A binder for this site has to solve a mixed chemical problem. Across the target's helices and loops, greasy proline, leucine and tryptophan side chains lie among charged and polar groups. Covering the former is favorable, but burying the latter is costly unless they find partners.

The target is a DUF2769 domain-containing protein from the Patescibacteria group, possibly just one domain of it: MPRVTLDEKNLRHCRCPYCPVQDKSECTKKNAELKKDSDKLYCSTGKSSCTDLNEKERCICPTCLVWSEYDLSGLYYCTKGSADDNG

The starting binder is a nanobody: QVQLVESGGGLVQPGGSLRLSCVASGFTDSNYVSNWFRQAPGKEREFVAGVWVSRGDLYYADSVKGRFTVSRDDAKNTVYLQMNSLKPEDTGVYYCKRTDLLYRRPLWGQGTQVTVSS

Predicted starting complex, target first:
Amino acid sequence: MPRVTLDEKNLRHCRCPYCPVQDKSECTKKNAELKKDSDKLYCSTGKSSCTDLNEKERCICPTCLVWSEYDLSGLYYCTKGSADDNG
Amino acid sequence: QVQLVESGGGLVQPGGSLRLSCVASGFTDSNYVSNWFRQAPGKEREFVAGVWVSRGDLYYADSVKGRFTVSRDDAKNTVYLQMNSLKPEDTGVYYCKRTDLLYRRPLWGQGTQVTVSS
């Protein structure tokens, strides 16, 4: 079981769809059209399959309730992997 | 051992100001995220403001932009939240969270009560 559970509460609180890293990724936008919630909870599900994510964009995990409630300590889970690997 | 202590809360009239302090003891890392959250009775905790120190990134919730300012004093290992033009909806317990990005160590303070009421 991943440290961060993939459930409706965490999906509702997730800030990833508003993150500049995701917002500037055409791959992410296309995936979101094909599969609901594919742009959410990388801290639970792991690294995005998209290769056009730019780590120079500002990470907004510090503003996220999932990040705070699960006492996460990492950033850029979308490019680095889930909280199980990155804390 | 590392501790995080909030102070500066109190009772203030609408339009007033308060300055919250978050003091870390035993903490020496210069690469961290410091956040303020607040929670009113019966409501979910919400993000207020924060800083990612090594990047210099400042974060503010839309509801506090222009009224609240995050600052820090590195010599005192302290992060401040200056709250101006306070409104009754700012009432709640304010929590400081500090996340050491090198050692992957999140830490919460105990909270300080802010009450904005006439």
């Amino acid at each position: 079981m991943p440290r961060v559970t993939l459930d409706e509460k965490n999906l509702r609180h997730c800030r990833c769809p508003y993150c500049p890293v995701q917002d500037k990724s055409e791959c992410t936008k296309k995936n979101a059209e094909l599969k609901k919630d594919s742009d959410k909870l990388y801290c639970s599900t792991g690294k995005s399959s998209c290769t056009d994510l730019n780590e120079k964009e500002r990470c907004i995990c510090p503003t996220c309730l999932v990040w705070s409630e699960y006492d996460l300590s990492g950033l850029y889970y979308c490019t680095k992997g889930s909280a199980d690997d990155n804390g | 051992q590392v501790q995080l202590v909030e102070s500066g809360g109190g009772l203030v009239q609408p339009g007033g100001s308060l300055r919250l302090s978050c003091v870390a003891s035993g903490f020496t890392d210069s690469n961290y995220v410091s956040n303020w959250f607040r929670q009113a009775p019966g409501k979910e905790r919400e993000f207020v403001a924060g800083v990612w120190v090594s990047r210099g990134d400042l974060y503010y919730a839309d509801s506090v932009k222009g009224r609240f300012t995050v600052s820090r004093d590195d010599a005192k290992n302290t992060v401040y939240l200056q709250m101006n033009s306070l409104k009754p909806e700012d009432t709640g317990v304010y929590y400081c969270k500090r996340t050491d990005l090198l050692y992957r160590r999140p830490l919460w303070g105990q909270g300080t009560q802010v009450t904005v009421s006439s």

All structures and binding effects described here are computed, and none has been measured. Residues are numbered sequentially along each chain, not by an antibody scheme. Each step mutates the binder and compares it with the best design so far, initially the starting one. CDR1, CDR2 and CDR3 are the binder's variable loops.

## Step 1: Asp57, Tyr59 and Leu101

Problem: In CDR2, Asp57 rests against the target's Arg58, while Tyr59 covers its Arg58, Ile60, Pro62 and Thr63 and hydrogen-bonds to its Cys59 backbone. In CDR3, Leu101 meets the target's Leu75. What is the verdict on D57N, Y59H and L101M together?

Solution: Predicted to be detrimental, so they are dropped. The binder can no longer be placed reliably, and no single mutation can be blamed.

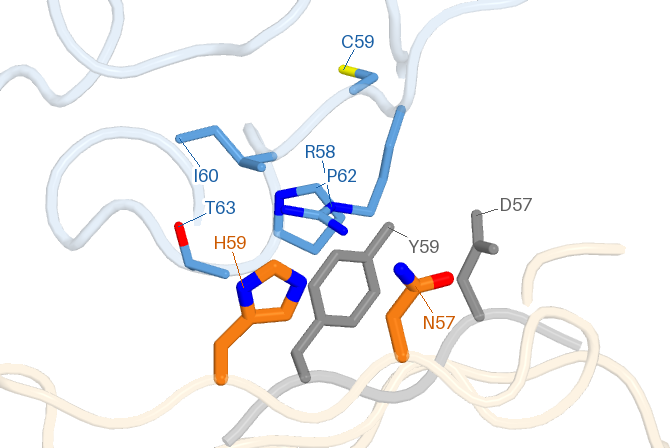
Y59H and D57N by the target's Arg58, Cys59, Ile60, Pro62 and Thr63, with old side chains gray, new ones orange and target residues blue. In every panel, a dashed line is a polar contact in that particular model; the text goes by what most predictions agree on, which may be fewer bonds.

## Step 2: Arg105

Problem: Arg105 in CDR3 only grazes the target's Ser73. Would the R105Q variant be a stronger or a weaker candidate for binding?

Solution: Neither; it is predicted to be equivalent and is not kept. Glutamine makes no lasting contact, and the arginine probably had little to give up.

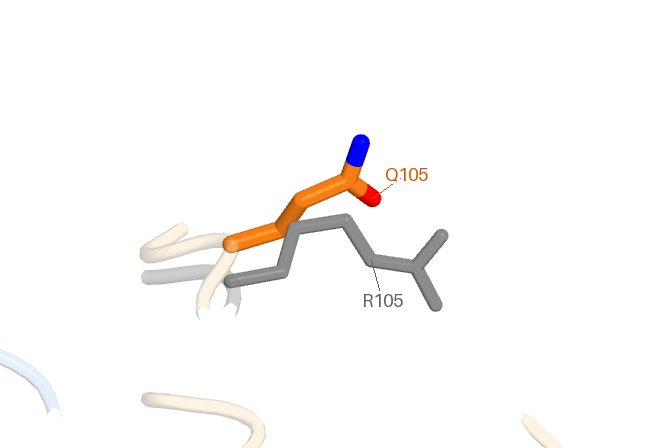
R105Q, with no target residue near enough to draw.

## Step 3: Tyr59

Problem: Tyr59 offers the target's Arg58–Thr63 stretch both a ring and a hydroxyl. Will Y59F, which removes the hydroxyl, let the binder engage more strongly?

Solution: No, about as strongly in the model, and tyrosine stays. Phenylalanine still covers the target's Pro62 and Thr63 but loses the Cys59 hydrogen bond. Elsewhere, the binder's Asn35 gains a bond to the target's Ser68, while its Glu44 releases the target's Arg12 and His13. The hydroxyl appears dispensable.

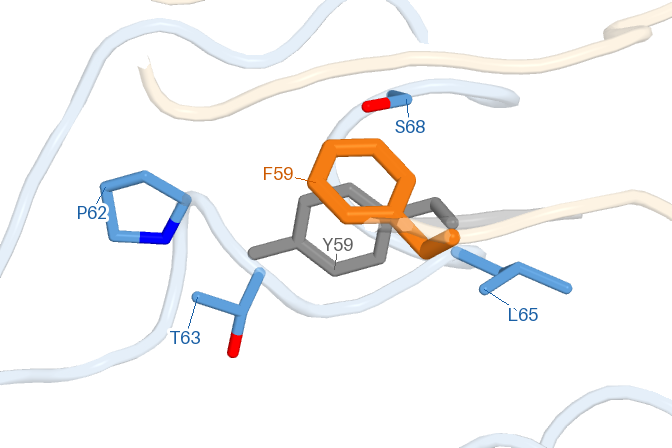
Y59F with the target's Pro62, Thr63, Leu65 and Ser68, the old binder overlaid on the new pose.

## Step 4: Trp52, Asp57 and Pro106

Problem: Trp52 in CDR2 lies against the target's Leu75 and Tyr76, Asp57 against its Arg58, and Pro106 in CDR3 against its Asp71. What is the verdict on W52I, D57Y and P106D?

Solution: Neutral, by prediction, and none is kept. Ile52 touches the target's Pro62 and Leu75, Tyr57 stays on its Arg58, and Asp106 brings a like charge beside its Asp71. Gains and losses may cancel.

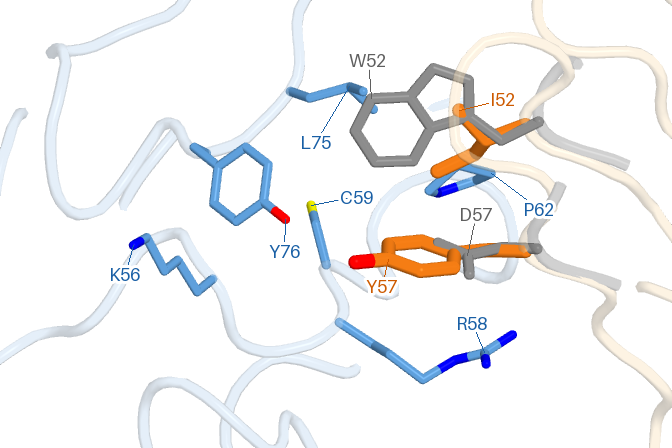
W52I and D57Y by the target's Lys56, Arg58, Cys59, Pro62, Leu75 and Tyr76.

## Step 5: Pro106

Problem: Pro106 touches the target's Asp71 but cannot donate a hydrogen bond. Would P106N make a stronger or a weaker candidate?

Solution: Stronger, the prediction suggests, and this becomes the best design so far. Asn106 hydrogen-bonds to the target's Asp71 side chain and its Asp71 and Leu72 backbone, and touches its Ser73. The binder's Lys97 also reaches that Leu72 backbone. An uncharged donor probably suits this oxygen-rich loop.

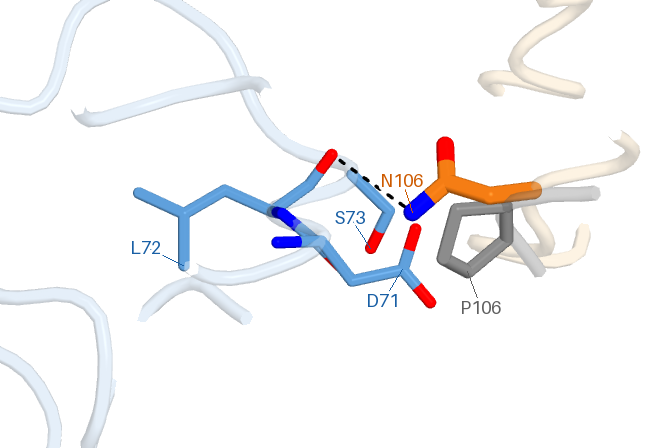
P106N by the target's Asp71, Leu72 and Ser73.

## Step 6: Arg105

Problem: Next to the new asparagine, Arg105 still only brushes the target's Ser73. Will R105N let the binder engage more strongly?

Solution: No, the computed binding is about the same, and arginine stays. Asparagine skims the same serine, suggesting a peripheral position.

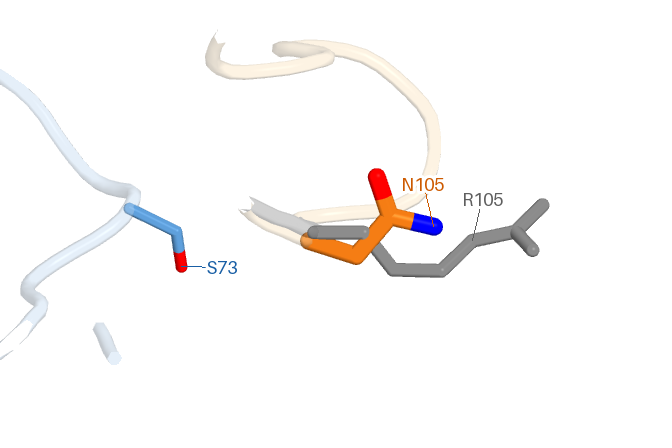
R105N by the target's Ser73.

## Step 7: Val33, Asn35 and Arg55

Problem: In CDR1, Val33 sits on the target's Pro62, and Asn35 lightly touches its Pro62 and Trp67. Arg55 in CDR2 hydrogen-bonds to the target's Lys56 backbone. What is the verdict on V33T, N35R and R55K?

Solution: Detrimental in the model, and the set is dropped. The binder shifts: Thr33 moves to the target's Trp67, Arg35 bonds to its Trp67 and Leu72 backbone, and Lys55 approaches its like-charged Arg58. The binder's Phe47 leaves the target's Pro62 and Thr63. Crowding or repulsion could be responsible.

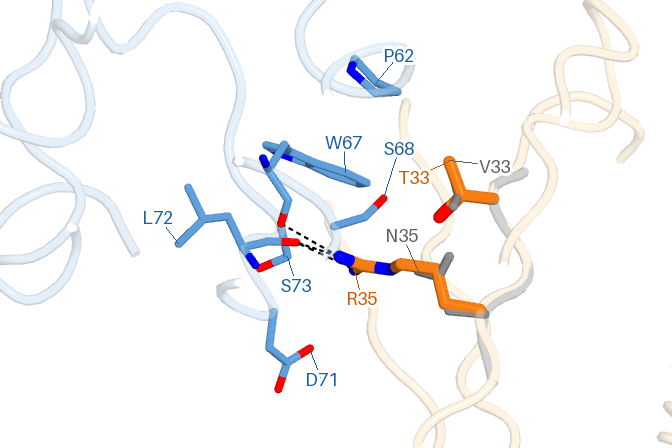
N35R and V33T with the target's Pro62, Trp67, Ser68, Asp71, Leu72 and Ser73, the old binder overlaid on the new pose.

## Step 8: Leu102

Problem: Leu102 in CDR3 has no persistent partner on the target. Would L102G make a stronger or a weaker candidate?

Solution: Neither; the two are predicted to be equivalent, and leucine stays. Glycine also stays clear of the target, so this side chain probably adds little.

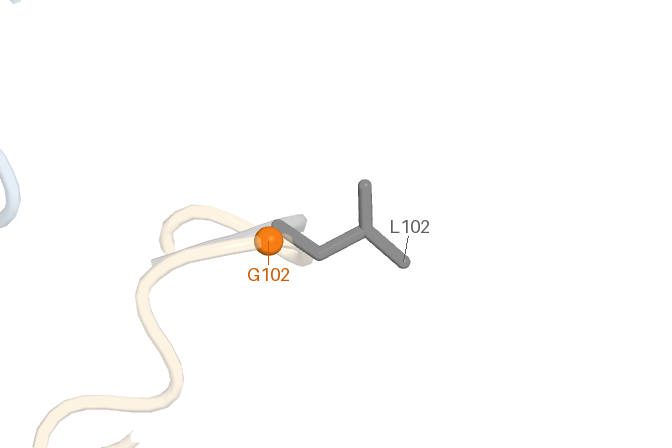
L102G, with no target residue within drawing range.

## Step 9: Asp57

Problem: Asp57 leans on the target's Arg58. Will the longer acid of D57E let the binder engage more strongly?

Solution: No, about as strongly by prediction, so it is not kept. Glutamate leans on the same arginine without forming a salt bridge, so the extra reach apparently buys nothing.

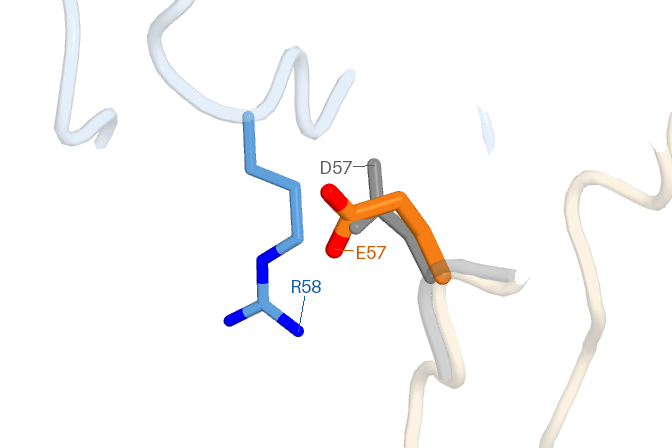
D57E by the target's Arg58.

## Step 10: Tyr59, Lys97 and Leu101

Problem: Tyr59 covers the target's Arg58–Thr63 stretch. In CDR3, Lys97 touches the target's Trp67 and bonds to its Leu72 backbone, while Leu101 meets its Leu75. What is the verdict on Y59I, K97E and L101D?

Solution: Predicted to be severely detrimental, and all are dropped. No trustworthy pose emerges. Losing a ring, adding acid near the target's Asp71 and putting charge against its leucine are all plausible causes.

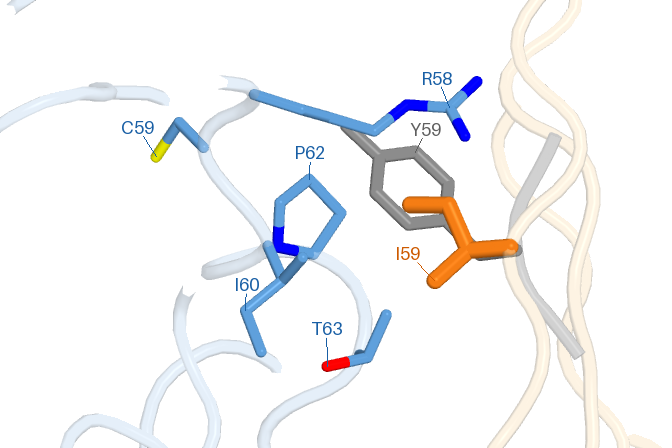
Y59I by the target's Arg58, Cys59, Ile60, Pro62 and Thr63.

## Step 11: Arg55, Tyr59 and Arg105

Problem: Arg55 holds the target's Lys56 backbone, Tyr59 covers its Arg58–Thr63 stretch, and Arg105 skims its Ser73. Would R55A, Y59F and R105N together make a stronger or a weaker candidate?

Solution: Weaker, the model suggests, so they are dropped. Ala55 and Asn105 make no lasting contact, and Phe59 keeps only the target's Thr63. Y59F and R105N were each neutral alone, which casts suspicion on R55A without proving it responsible.

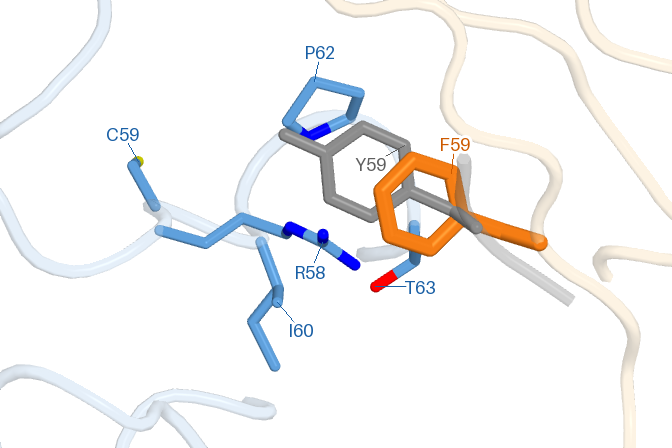
Y59F by the target's Arg58, Cys59, Ile60, Pro62 and Thr63.

## Step 12: Arg55

Problem: Arg55 reaches the target's Lys56 backbone with a long side chain. Will R55N alone let the binder engage more strongly?

Solution: No, less strongly by prediction, and arginine stays. Asparagine loses touch with the target. The binder's Trp52 also leaves the target's Tyr76, and its Leu58 loses a backbone bond to the target's Arg58. A new salt bridge from the binder's Asp57 to that arginine does not compensate. Arg55 probably steadies CDR2 in this pose.

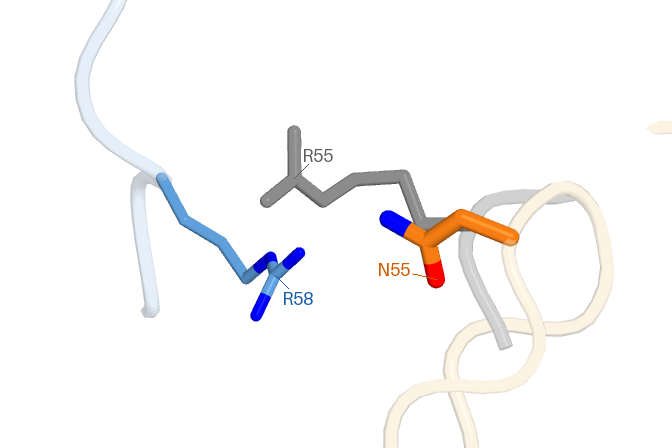
R55N with the target's Arg58, the old binder overlaid on the new pose.

## Step 13: Leu58

Problem: The binder's Leu58 hydrogen-bonds through its backbone to the target's Arg58. What is the verdict on L58Y?

Solution: Computed to be neutral, and not kept. Tyrosine preserves the bond, presumably because it does not depend on the side chain.

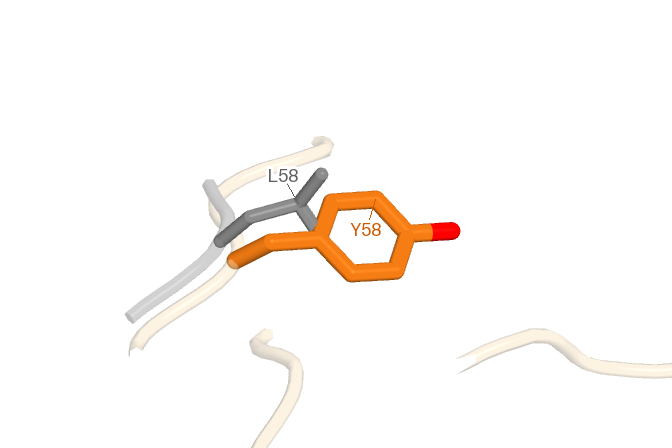
L58Y, with no target residue close enough to show.

## Step 14: Tyr59, Thr99 and Arg105

Problem: Tyr59 lies along the target's Arg58–Thr63 stretch, Thr99 in CDR3 meets its Trp67 and Ser73, and Arg105 brushes its Ser73. Would Y59F, T99L and R105G make a stronger or a weaker candidate?

Solution: Neither; predicted binding is similar, and none is kept. The binder shifts, with Phe59 on the target's Arg58, Pro62 and Thr63, Leu99 additionally touching its Asp71, and the Gly105 backbone bonding to that aspartate. Contacts seem to be traded evenly.

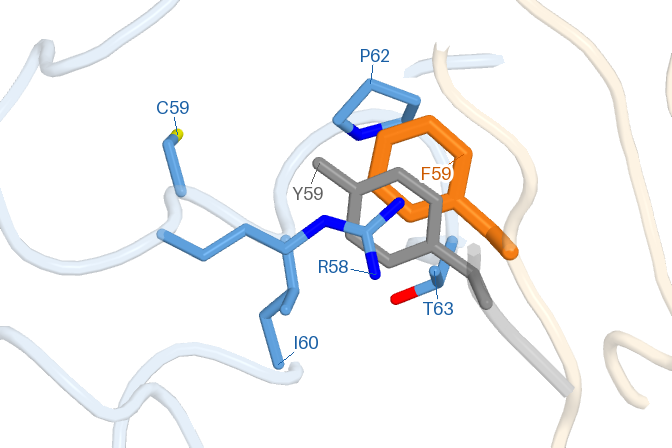
Y59F by the target's Arg58, Cys59, Ile60, Pro62 and Thr63.

## Step 15: Asn35

Problem: Asn35 makes only glancing contact with the target's Pro62 and Trp67. Will N35K let the binder engage more strongly?

Solution: No, less strongly in the model, so it is dropped. Lysine presses on both residues and bonds to the target's Pro62 backbone and Ser68, but the binder's Phe47, Trp52 and Arg55 each lose contacts. Like arginine in step 7, a long cation may fit poorly here despite its new bonds.

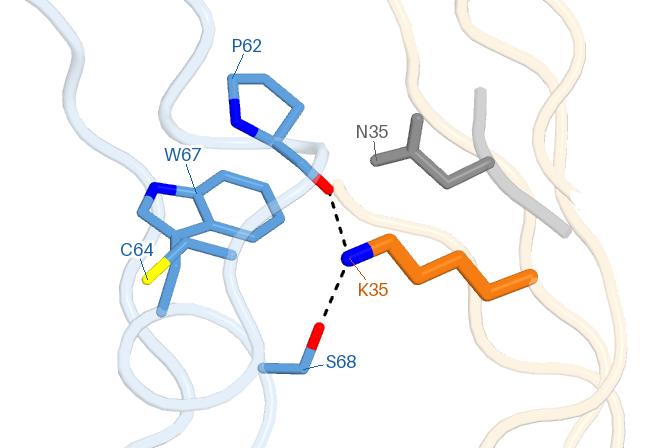
N35K by the target's Pro62, Cys64, Trp67 and Ser68.

## Step 16: Tyr59, Thr99 and Leu101

Problem: Tyr59 spans the target's Arg58–Thr63 stretch, Thr99 touches its Trp67 and Ser73, and Leu101 meets its Leu75. What is the verdict on Y59A, T99M and L101K?

Solution: Predicted to be detrimental, and they are dropped. In a shifted pose, Met99 adds contact with the target's Leu72, but Ala59 hardly reaches the target and Lys101 has no stable partner. Lost nonpolar packing is a likely cause.

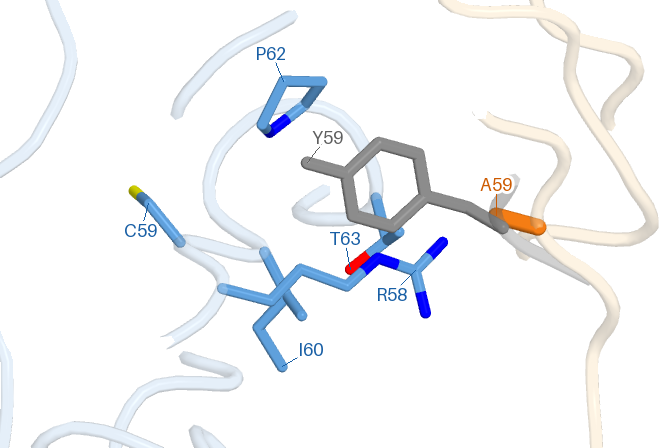
Y59A by the target's Arg58, Cys59, Ile60, Pro62 and Thr63.

## Step 17: Tyr59

Problem: Y59G alone removes the whole side chain that covers the target's Arg58, Ile60, Pro62 and Thr63. Would this be a stronger or a weaker candidate?

Solution: Weaker, by prediction, and tyrosine stays. Glycine makes no lasting contact, and the binder's Asp57 and Leu58 let go of the target's Arg58. Since phenylalanine was tolerated, the ring seems to be what matters.

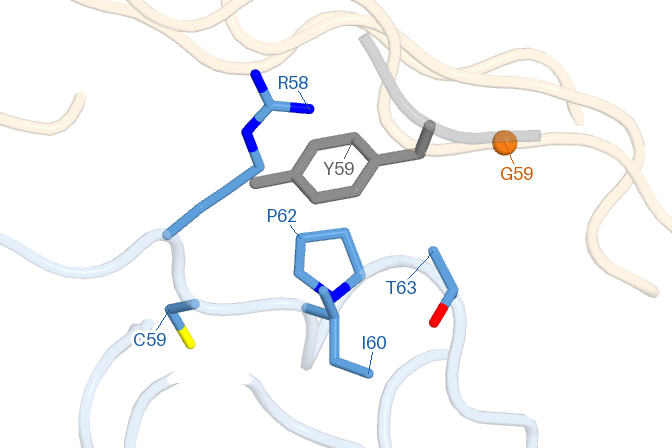
Y59G by the target's Arg58, Cys59, Ile60, Pro62 and Thr63.

## Step 18: Asp57, Tyr103 and Asn106

Problem: Asp57 rests on the target's Arg58, Tyr103 in CDR3 has no steady partner, and Asn106 bonds to the target's Asp71 and Leu72. Will D57T, Y103I and N106G let the binder engage more strongly?

Solution: Yes, more strongly in the model, and this becomes the best design so far. Thr57 only grazes the target's Arg58, Ile103 stays clear, and Gly106 bonds to its Asp71 through the backbone. The binder shifts, bringing Val33 to the target's Trp67, Asn35 to its Ser68 and Phe37 to its Leu65. Glycine may permit a better seating, but a similar shift was neutral in step 14, and no mutation can take sole credit.

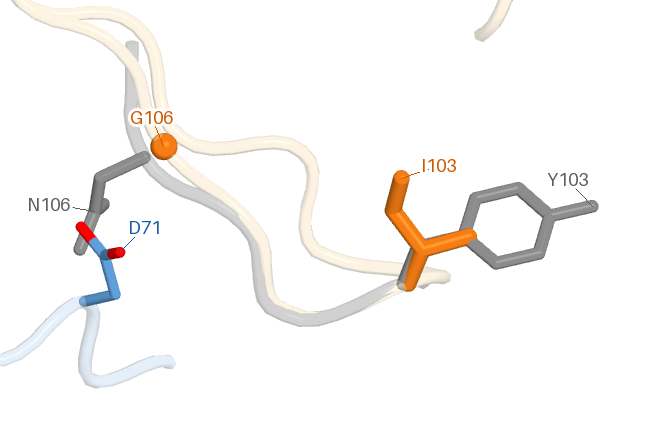
N106G and Y103I with the target's Asp71, the old binder overlaid on the new pose.

## Step 19: Trp52

Problem: Trp52 now spans the target's Pro62 and Leu75. What is the verdict on W52I alone?

Solution: Predicted to be severely detrimental, so tryptophan stays. Isoleucine keeps the target's Pro62 but loses its Leu75, and the binder's Gly106 loses its bond to the target's Asp71. In step 4, with other mutations and an earlier pose, isoleucine reached both residues and the set was neutral. Bridging them may be what counts, and here that seems to need the large ring.

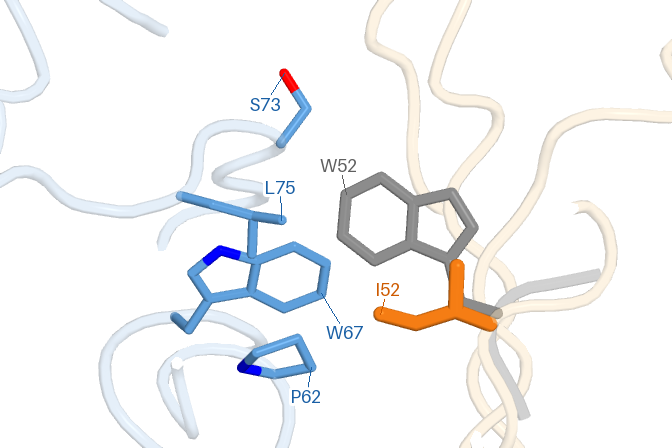
W52I by the target's Pro62, Trp67, Ser73 and Leu75.

## What this target wants

The best design overall comes from step 18 and differs from the start by D57T, Y103I and P106G: QVQLVESGGGLVQPGGSLRLSCVASGFTDSNYVSNWFRQAPGKEREFVAGVWVSRGTLYYADSVKGRFTVSRDDAKNTVYLQMNSLKPEDTGVYYCKRTDLLIRRGLWGQGTQVTVSS

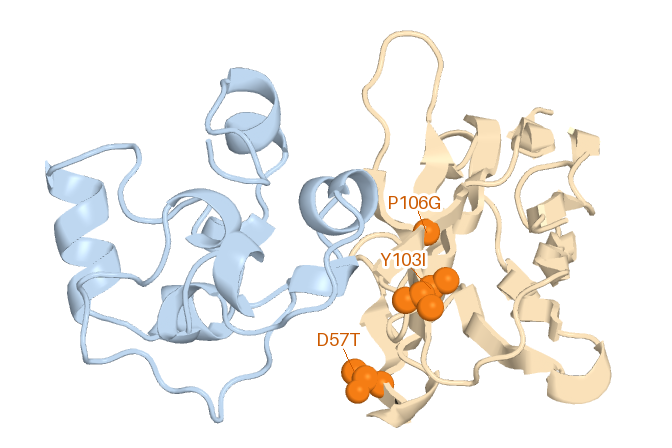
The final complex, with the target pale blue, the binder pale orange and side chains that differ from the start as orange spheres.

Its predicted binding is far better than the starting design's, though the modelled interface is only moderately confident.

The predictions favor aromatic side chains over the target's nonpolar patch: Trp52 bridging its Pro62 and Leu75, and a ring at binder position 59 covering its Arg58, Pro62 and Thr63. At the target's Asp71 they favor an uncharged hydrogen-bond donor at binder position 106, either asparagine or a glycine backbone, with Lys97 supplying a salt bridge in the final model. They also favor keeping the compact, polar Asn35 near the target's Ser68, and Arg55, at least in the earlier pose.

The binder's framework completes the modelled interface, although no step tests it. Phe37, Arg45 and Trp108 lie against the target's Leu65, Phe47 meets its Thr63, and Glu44 pairs with its Arg12 and His13.

Binder positions 57, 58, 102 and 105 appear tolerant of the substitutions tried. The predictions argue against long cations at 35, shortening Arg55, stripping the ring from 59 and shrinking Trp52 in the final pose. Acid at 97 and charge at 101 also look risky, though both were tried only alongside other mutations.